A binder at this site on the bacterial N-acetyltransferase YhdJ faces two kinds of chemistry side by side. Hydrophobic side chains on neighboring strands offer a surface to cover, while an adjacent helix mixes nonpolar residues with charged ones that are costly to pull away from water.

Target sequence: MSTFRLSLIDSDRDYLACFNVMRELRPHLPDAATFTTQARRQAGQGYHLMAAWQGDLVMGLVGYRIQENLLYGRFLYVDDLVATADVRHQGLGGLLIEAMREEAQRQDCAHLVLDTALGNALAQRFYFRQGLLSKGLHFSQAL

Starting nanobody: EVQLVESGGGLVQAGGSLRLSCVASGIPVERSIMAWYRQPPGNERDWVATILSSLTGYADSVKGRFTVSRDNAKNTLYLQMNSLEPEDTATYYCWDLWDNIWGQGTLVTVSS

Computed backbone of the complex, before any changes:
């Protein structure tokens, strides 16, 4: 059984409460106000953020979008997934992925899609255990 | 349109049991994250329990005493409340996370 409550984030106060946990995943974020501004702008482009809470403390986050392209049709893409070290052994990542699977099904998505770094073996192990398959390589170039 | 209607509240003596129901329309309960909240008199709403697929979560104050469940054929969410205490007195609300829809609430009063 889980002790986490779930909610979608849509207020400045709640975005601010998410910053320290998101920064664990995205250490380049300089401060909570900048994070909140960027997350709100991305919300206008379809970004959604779900938090898992214990009391008033955010313990985990999943950021996602519903997208469509010619390869996958309609799909849910997980942009961000992070749990604090204090709760990593409590199945919070699995809870958040299951919430994403349910939302994808509710939205008639054909796929749940994400990427993780080649150097992050623990994340790769986690995603394989959640039933995801490695289907390709991600390429990027700084410009 | 999603609608949620709670029922089953009432007066019960401490140590007693009560089962609340939340009938949903406009959405299948099995395709949503559903939760129970409660609002004690003069206080803010507090989280009680959540159900997602076959997974359940509980606030520490009700863990072991309350059980959330659903009946997909009746499109109904349940809260079984056992070993009730006066501190459990509140208006109980059903909530649908994805649509952010609340029911009207059902009052539970636990007397000592």
């Amino acid at each position: 059984m889980s002790t986490f409550r779930l909610s979608l984030i849509d207020s400045d106060r709640d975005y601010l409460a998410c910053f320290n946990v998101m920064r664990e995943l995205r250490p380049h974020l300089p401060d909570a106000a900048t994070f909140t501004t960027q997350a709100r702008r991305q919300a206008g482009q379809g970004y959604h953020l779900m938090a898992a809470w214990q009391g008033d403390l955010v313990m985990g986050l999943v950021g996602y979008r519903i997208q469509e392209n010619l390869l996958y049709g309609r799909f849910l893409y997980v942009d961000d997934l992070v749990a604090t070290a204090d709760v990593r052994h409590q199945g919070l990542g699995g809870l958040l992925i299951e919430a994403m699977r349910e939302e994808a099904q509710r939205q008639d998505c054909a796929h749940l899609v994400l990427d993780t770094a080649l150097g992050n073996a623990l994340a790769q192990r986690f995603y394989f255990r959640q039933g995801l398959l490695s289907k390709g390589l991600h390429f990027s170039q700084a410009l | 349109e999603v609608q949620l209607v709670e029922s089953g509240g009432g007066l019960v003596q401490a140590g007693g049991s009560l089962r609340l129901s939340c009938v949903a329309s406009g959405i299948p309960v099995e395709r949503s994250i559903m939760a129970w909240y409660r609002q004690p008199p003069g206080n803010e709403r507090d989280w009680v329990a959540t159900i997602l697929s076959s997974l359940t979560g509980y606030a520490d104050s009700v863990k072991g005493r309350f059980t959330v469940s659903r009946d997909n054929a009746k499109n109904t969410l349940y809260l079984q409340m056992n070993s009730l205490e006066p501190e459990d007195t509140a208006t109980y609300y059903c909530w649908d996370l994805w649509d952010n829809i609340w029911g009207q609430g059902t009052l539970v009063t636990v007397s000592s």

All structures and outcomes here are model predictions, untested by experiment. Each mutant is built on, and compared with, the best design so far, the incumbent. Mutations always belong to the nanobody, and both chains are numbered sequentially, without an antibody numbering scheme.

## I33K, L52V, W98M

What happens when all three binding loops change? I33 in CDR1 rests on target A99, L52 in CDR2 on target E98, A99 and E102, and W98 in CDR3 on target L8, M50, E103 and R106.

Result: The mutant is predicted to weaken binding sharply, and has no reliable placement. Burying a lysine or losing the broad tryptophan ring could each be costly.

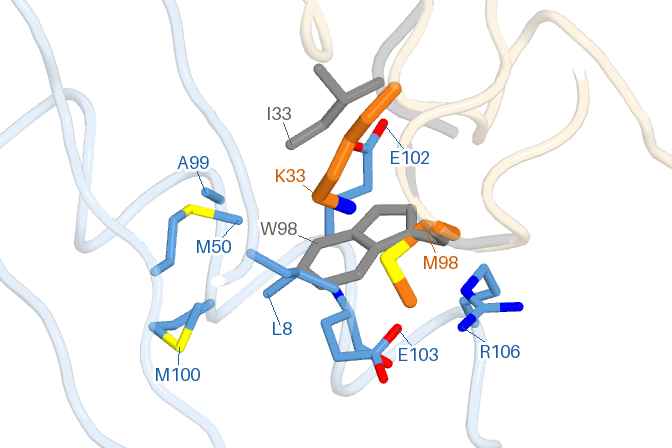
W98M and I33K overlaid on the incumbent's pose near target L8, M50 and A99, with old side chains gray, new ones orange and target residues blue. Each close-up shows one of several predicted models, with close polar atoms joined by dashes; some don't hold up in repeat predictions, and the text doesn't count them.

## R31S, L52V, S53Y

How does the helix take redistributed bulk? R31 hydrogen-bonds to the backbone of target Q105, while L52 and S53 both meet target E98.

Result: Predicted binding is much weaker, with no dependable pose. Serine may be too short at 31, or tyrosine too large at 53.

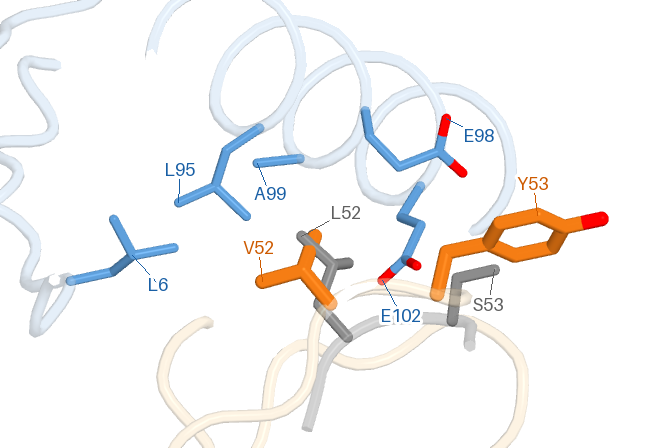
L52V and S53Y beside target E98, A99 and E102.

## R31H, L55K, G57Q

What do different polar groups do here? R31 bonds to target Q105, L55 lies against target L95 and E98, and G57 grazes target S2.

Result: This combination is predicted to strengthen binding and becomes the incumbent. H31 hydrogen-bonds to target Q105 and leans on R106. K55 keeps leucine's partners and adds a backbone hydrogen bond to target E98, while Q57 bonds to the backbone of target F4 and touches L95. Nanobody S53 and S54 also gain bonds to the helix. Lysine plausibly suits this nonpolar and acidic surface, though the mutations share the credit.

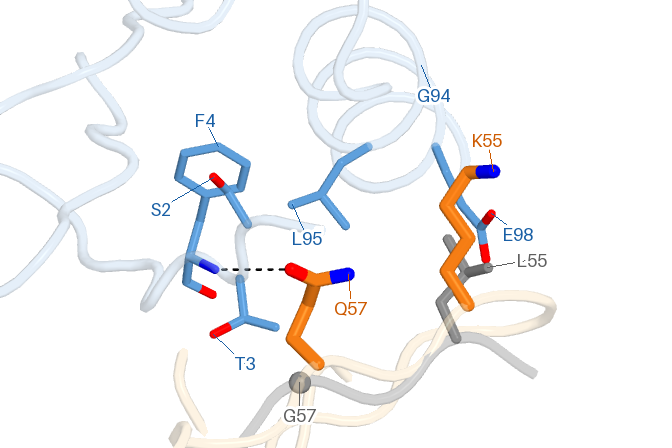
L55K and G57Q near target F4, L95 and E98.

## H31S, I33K, Y58G

How do two shorter side chains and a new charge fare? H31 meets target Q105 and R106, I33 contacts target A99 and E102, and Y58 makes a backbone hydrogen bond to target T3.

Result: The model predicts far weaker binding and cannot settle on a pose. Both I33K mutants have fared badly, suggesting a poorly accommodated charge, but neither isolates it.

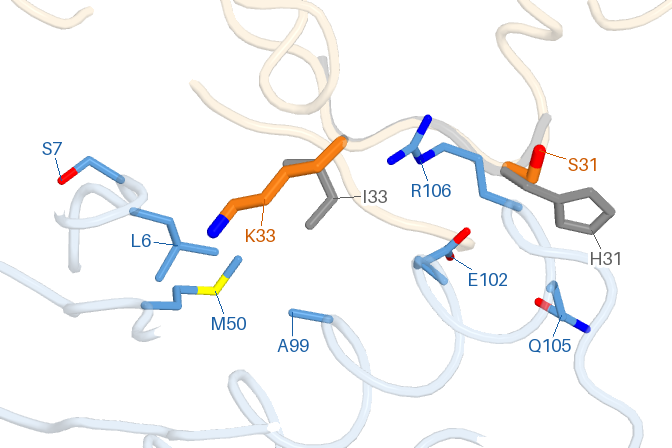
I33K and H31S overlaid on the incumbent's pose near target A99, Q105 and R106.

## S53N, L97S, D99I

Can CDR3 rearrange its polarity as CDR2 changes? S53 hydrogen-bonds to target E98 and E102, L97 covers target L6, L8 and M50, and D99 brushes target R106.

Result: Binding is predicted to weaken greatly, leaving the pose uncertain. One likely cost is that serine cannot cover the hydrophobic patch as leucine does.

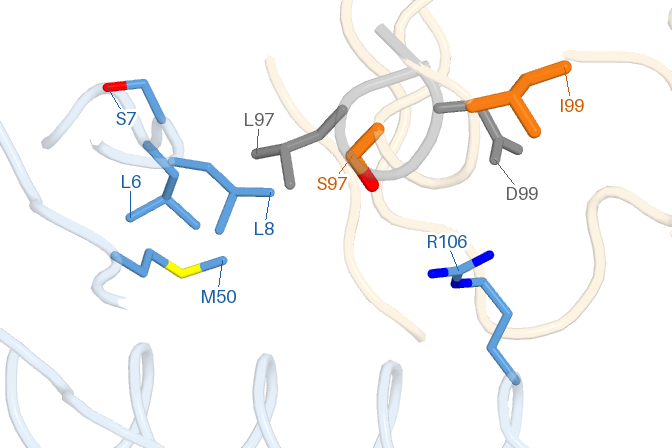
L97S and D99I overlaid on the incumbent's pose near target L6, L8, M50 and R106.

## S54H, K55W, Q57N

What do rings and a shorter amide bring to CDR2? S54 hydrogen-bonds to target E98, K55 contacts target L95 and E98, and Q57 reaches target F4 and L95.

Result: These mutations are predicted to weaken binding. H54 makes no lasting contact, and W55 touches target M1 and L95 but leaves E98. N57 keeps the F4 bond without reaching L95. A looser hold on target E98 may explain the decline.

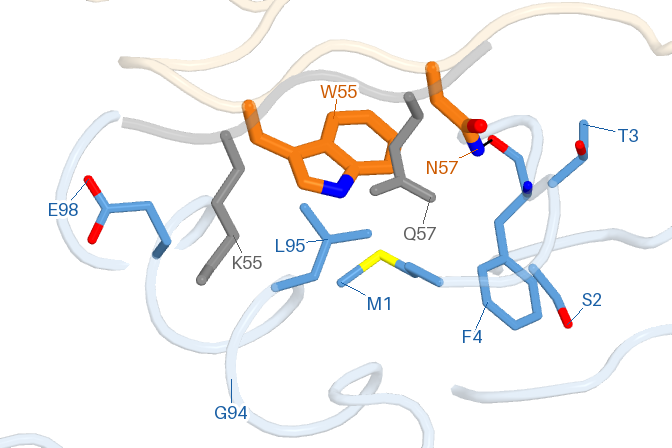
K55W and Q57N near target M1, F4, L95 and E98.

## H31S, S32H, L97V

Can histidine move one place along while CDR3 shrinks? H31 engages target Q105 and R106, S32 skims target E102, and L97 sits on target L6, L8 and M50.

Result: Predicted binding drops steeply. H32 reaches target R106, but S31 and V97 retain only glancing contacts. Both are probably too short.

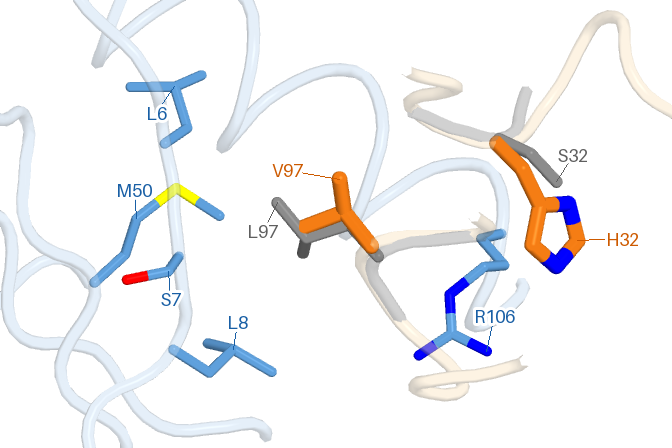
L97V and S32H near target L6, L8, M50 and R106.

## E30K, L52V, S53G

What follows a charge reversal and a slimmer CDR2? E30 has no persistent partner, L52 contacts target L95, E98 and A99, and S53 hydrogen-bonds to target E98 and E102.

Result: The changes are predicted to strengthen binding, and all three carry forward. V52 keeps leucine's partners, G53 only grazes the glutamates, and K30 stays unengaged. Nanobody H31 shifts its hydrogen bond from target Q105 to E102. The contacts do not clearly explain the gain, though a more positive loop may suit the acidic helix. L52V, present in two earlier losers, is evidently tolerable here.

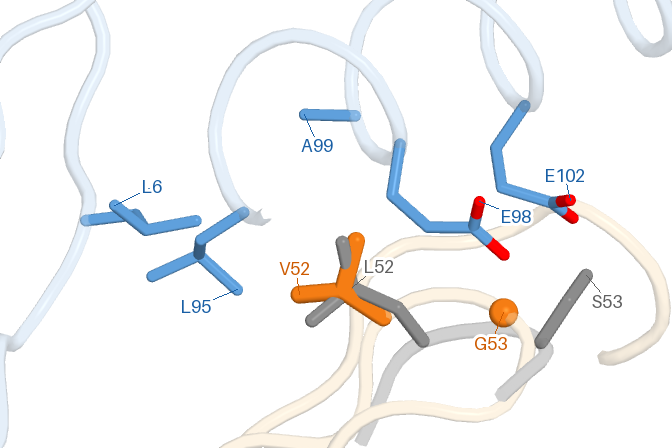
L52V and S53G beside target L95, E98, A99 and E102.

## I33Y, Q57E, Y58H

How are new rings and an acid received? I33 touches target A99, while Q57 and Y58 hydrogen-bond to target F4 and T3.

Result: A large loss of binding is predicted, with no trustworthy pose. Tyrosine may crowd position 33, and glutamate lacks the amide hydrogen that glutamine can donate to a backbone carbonyl.

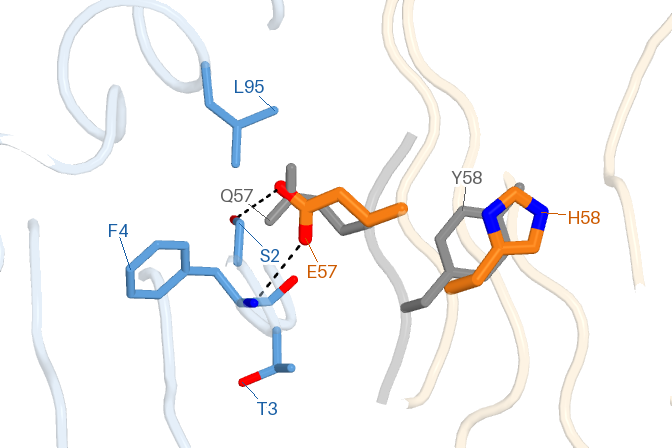
Q57E and Y58H near target T3, F4 and L95.

## K55E, A59D

What does a more acidic CDR2 do? K55 lies along target G94, L95 and E98, and A59 lightly touches target T3.

Result: The pair is predicted to weaken binding. E55 retains only target L95, D59 finds no steady partner, and nanobody S54 loses its backbone bond to target E98. Repulsion between E55 and that glutamate is a reasonable explanation.

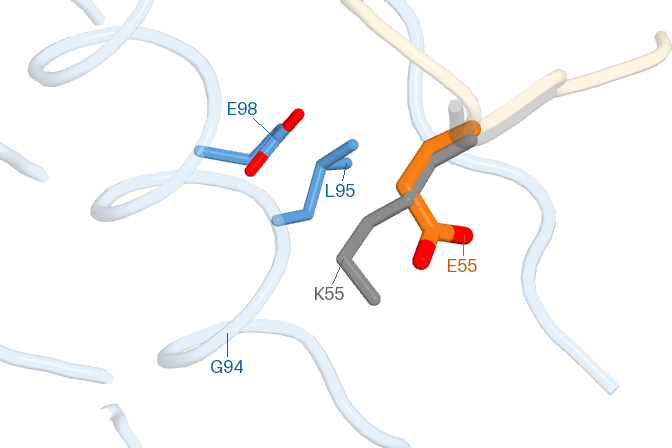
K55E beside target G94, L95 and E98.

## V52R, Y58L, L97I

How much does side-chain shape matter? V52 meets target L95, E98 and A99, Y58 bonds to target T3, and L97 spans target L6, S7, L8 and M50.

Result: Binding is predicted to be far weaker, and the placement is unresolved. Arginine may not fit at 52, and isoleucine's earlier branch may sit poorly on the strands.

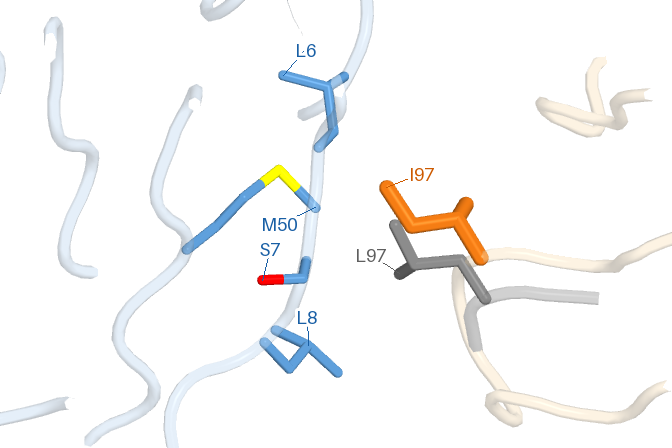
L97I near target L6, S7, L8 and M50.

## H31W, V52F, Y58S

What if aromatic bulk moves toward the helix? H31 hydrogen-bonds to target E102, V52 contacts target L95, E98 and A99, and Y58 holds target T3.

Result: This mutant is predicted to weaken binding substantially. F52 additionally reaches target L6 and S58 keeps the T3 bond, but W31 loses target E102 and nanobody S54 releases target E98. The larger rings may displace the loops.

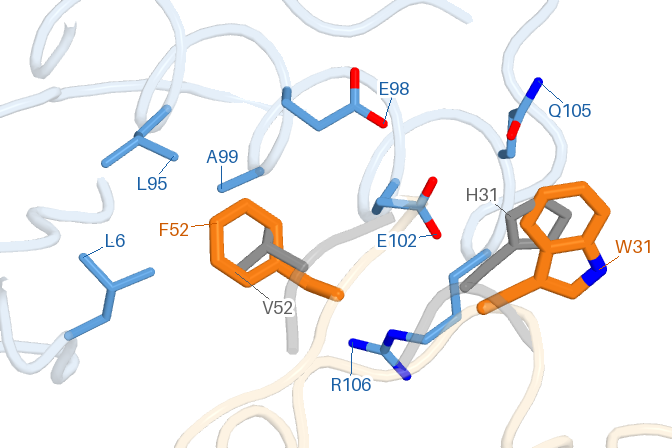
V52F and H31W near target L6, E98, E102 and R106.

## Q57N, Y58P

How adaptable is the stretch beside the target's N-terminus? Q57 bonds to target F4 and touches L95, and Y58 bonds to target T3.

Result: Predicted binding weakens dramatically, although both hydrogen bonds survive and nanobody D60 adds one to target T3. N57 and K55 lose target L95, and S54 loses target E98. The shorter amide or rigid proline may draw CDR2 off the helix.

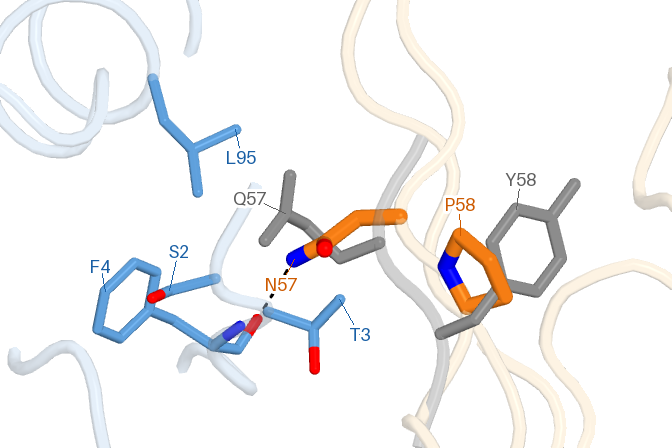
Q57N and Y58P near target T3, F4 and L95.

## G53I, K55V, A59I

How do branched hydrophobic residues fare in CDR2? G53 grazes target E98 and E102, K55 contacts target G94, L95 and E98, and A59 skims target T3.

Result: No credible pose emerges, and predicted binding is much weaker. These side chains may crowd the helix and offer its glutamates no polar partner.

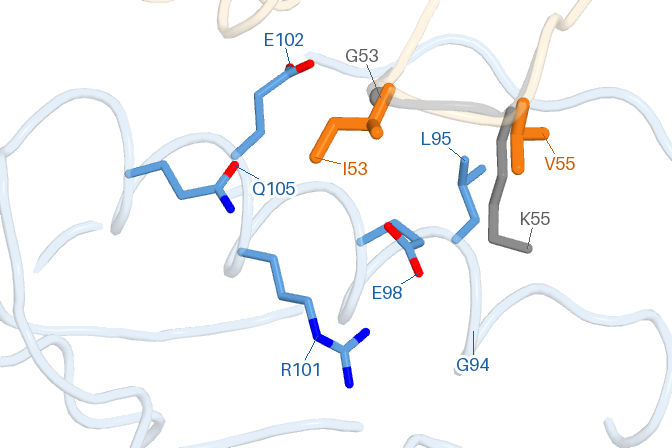
K55V and G53I near target L95, E98 and E102.

## H31R, S54R

What do arginines do opposite the glutamates? H31 hydrogen-bonds to target E102 and touches Q105 and R106, while S54 makes a backbone bond to target E98.

Result: The mutations are predicted to weaken binding. Yet R31 forms a salt bridge with target E102 and a hydrogen bond to Q105, and R54 keeps its backbone bond. The contacts leave the decline unexplained.

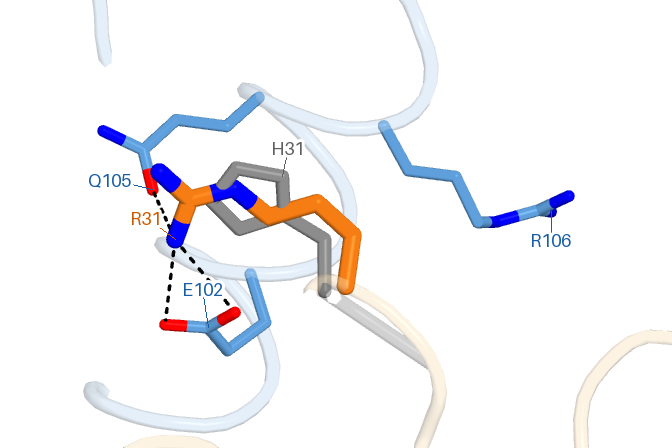
H31R beside target E102, Q105 and R106.

## I33L, D99N

What comes of an isomer swap and a neutralized acid? I33 rests on target A99, and D99 lightly touches target R106.

Result: This pair is predicted to strengthen binding and joins the incumbent. L33 contacts target L6 and M50, while N99 remains peripheral. Nanobody V52 trades target L95 and E98 for E102. Leucine plausibly covers the hydrophobic patch better, although D99N may contribute.

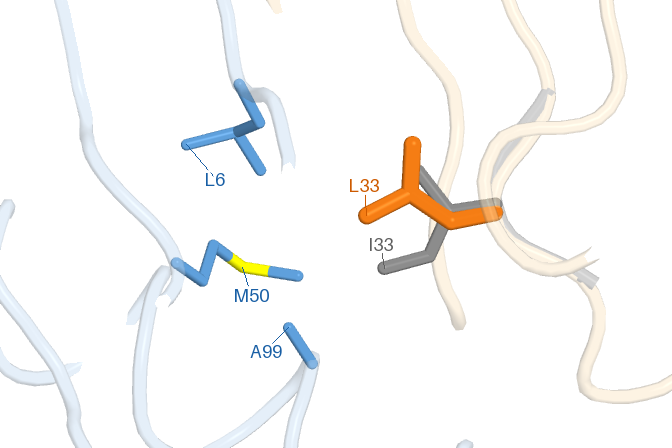
I33L near target L6, M50 and A99.

## H31R, G53S, K55F

How do two original residues combine with a new ring? H31 bonds to target E102, G53 brushes target E98 and E102, and K55 lies along target G94, L95 and E98.

Result: Binding is predicted to weaken severely. S53 hydrogen-bonds to target E98, but F55 and S54 lose that residue, R31 makes only faint contact, and L33 leaves target L6. The losses across both loops probably outweigh the new bond.

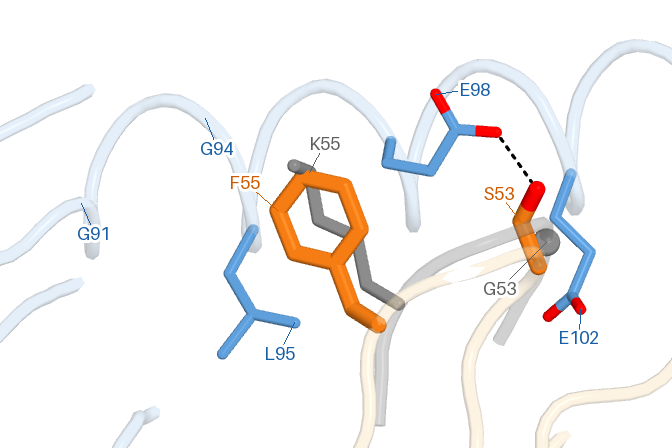
K55F and G53S near target G94, L95 and E98.

## What the target wants

The best design carries E30K, R31H, I33L, L52V, S53G, L55K, G57Q and D99N. It has a confidently modelled interface and is predicted to bind far more strongly than the starting nanobody.

Final nanobody: EVQLVESGGGLVQAGGSLRLSCVASGIPVKHSLMAWYRQPPGNERDWVATIVGSKTQYADSVKGRFTVSRDNAKNTLYLQMNSLEPEDTATYYCWDLWNNIWGQGTLVTVSS

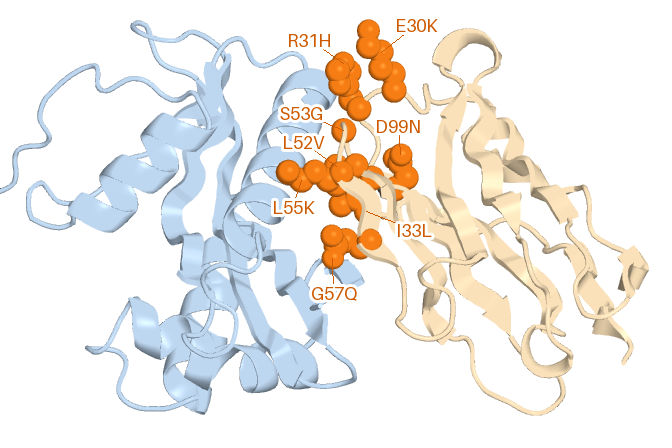
The final complex, with the target pale blue, the nanobody pale orange and side chains that differ from the start as orange spheres.

Since mutations always come in groups, individual preferences are inferences. The predictions favor hydrophobic cover for target L6, L8 and M50, supplied by nanobody L33, L97 and W98, with framework Y37 and W47 against target R5.

Along the helix, they favor histidine at 31 to bond with target E102, compact residues at 52 and 53, and serine at 54, whose backbone bonds to target E98. Lysine at 55 offers a long chain beside target L95 and a positive charge suited to E98. Glutamine at 57 bridges target F4 and L95. Tyrosine is worth keeping at 58, where every replacement appears in a much poorer mutant, though its backbone bond to target T3 does not explain why.

The predictions disfavor lysine or tyrosine at 33, bulk at 52 and 53, added acids in CDR2, and shortening or reshaping L97. An extra salt bridge or hydrogen bond is no assurance of improvement, especially when it comes with CDR2 losing its hold on the helix.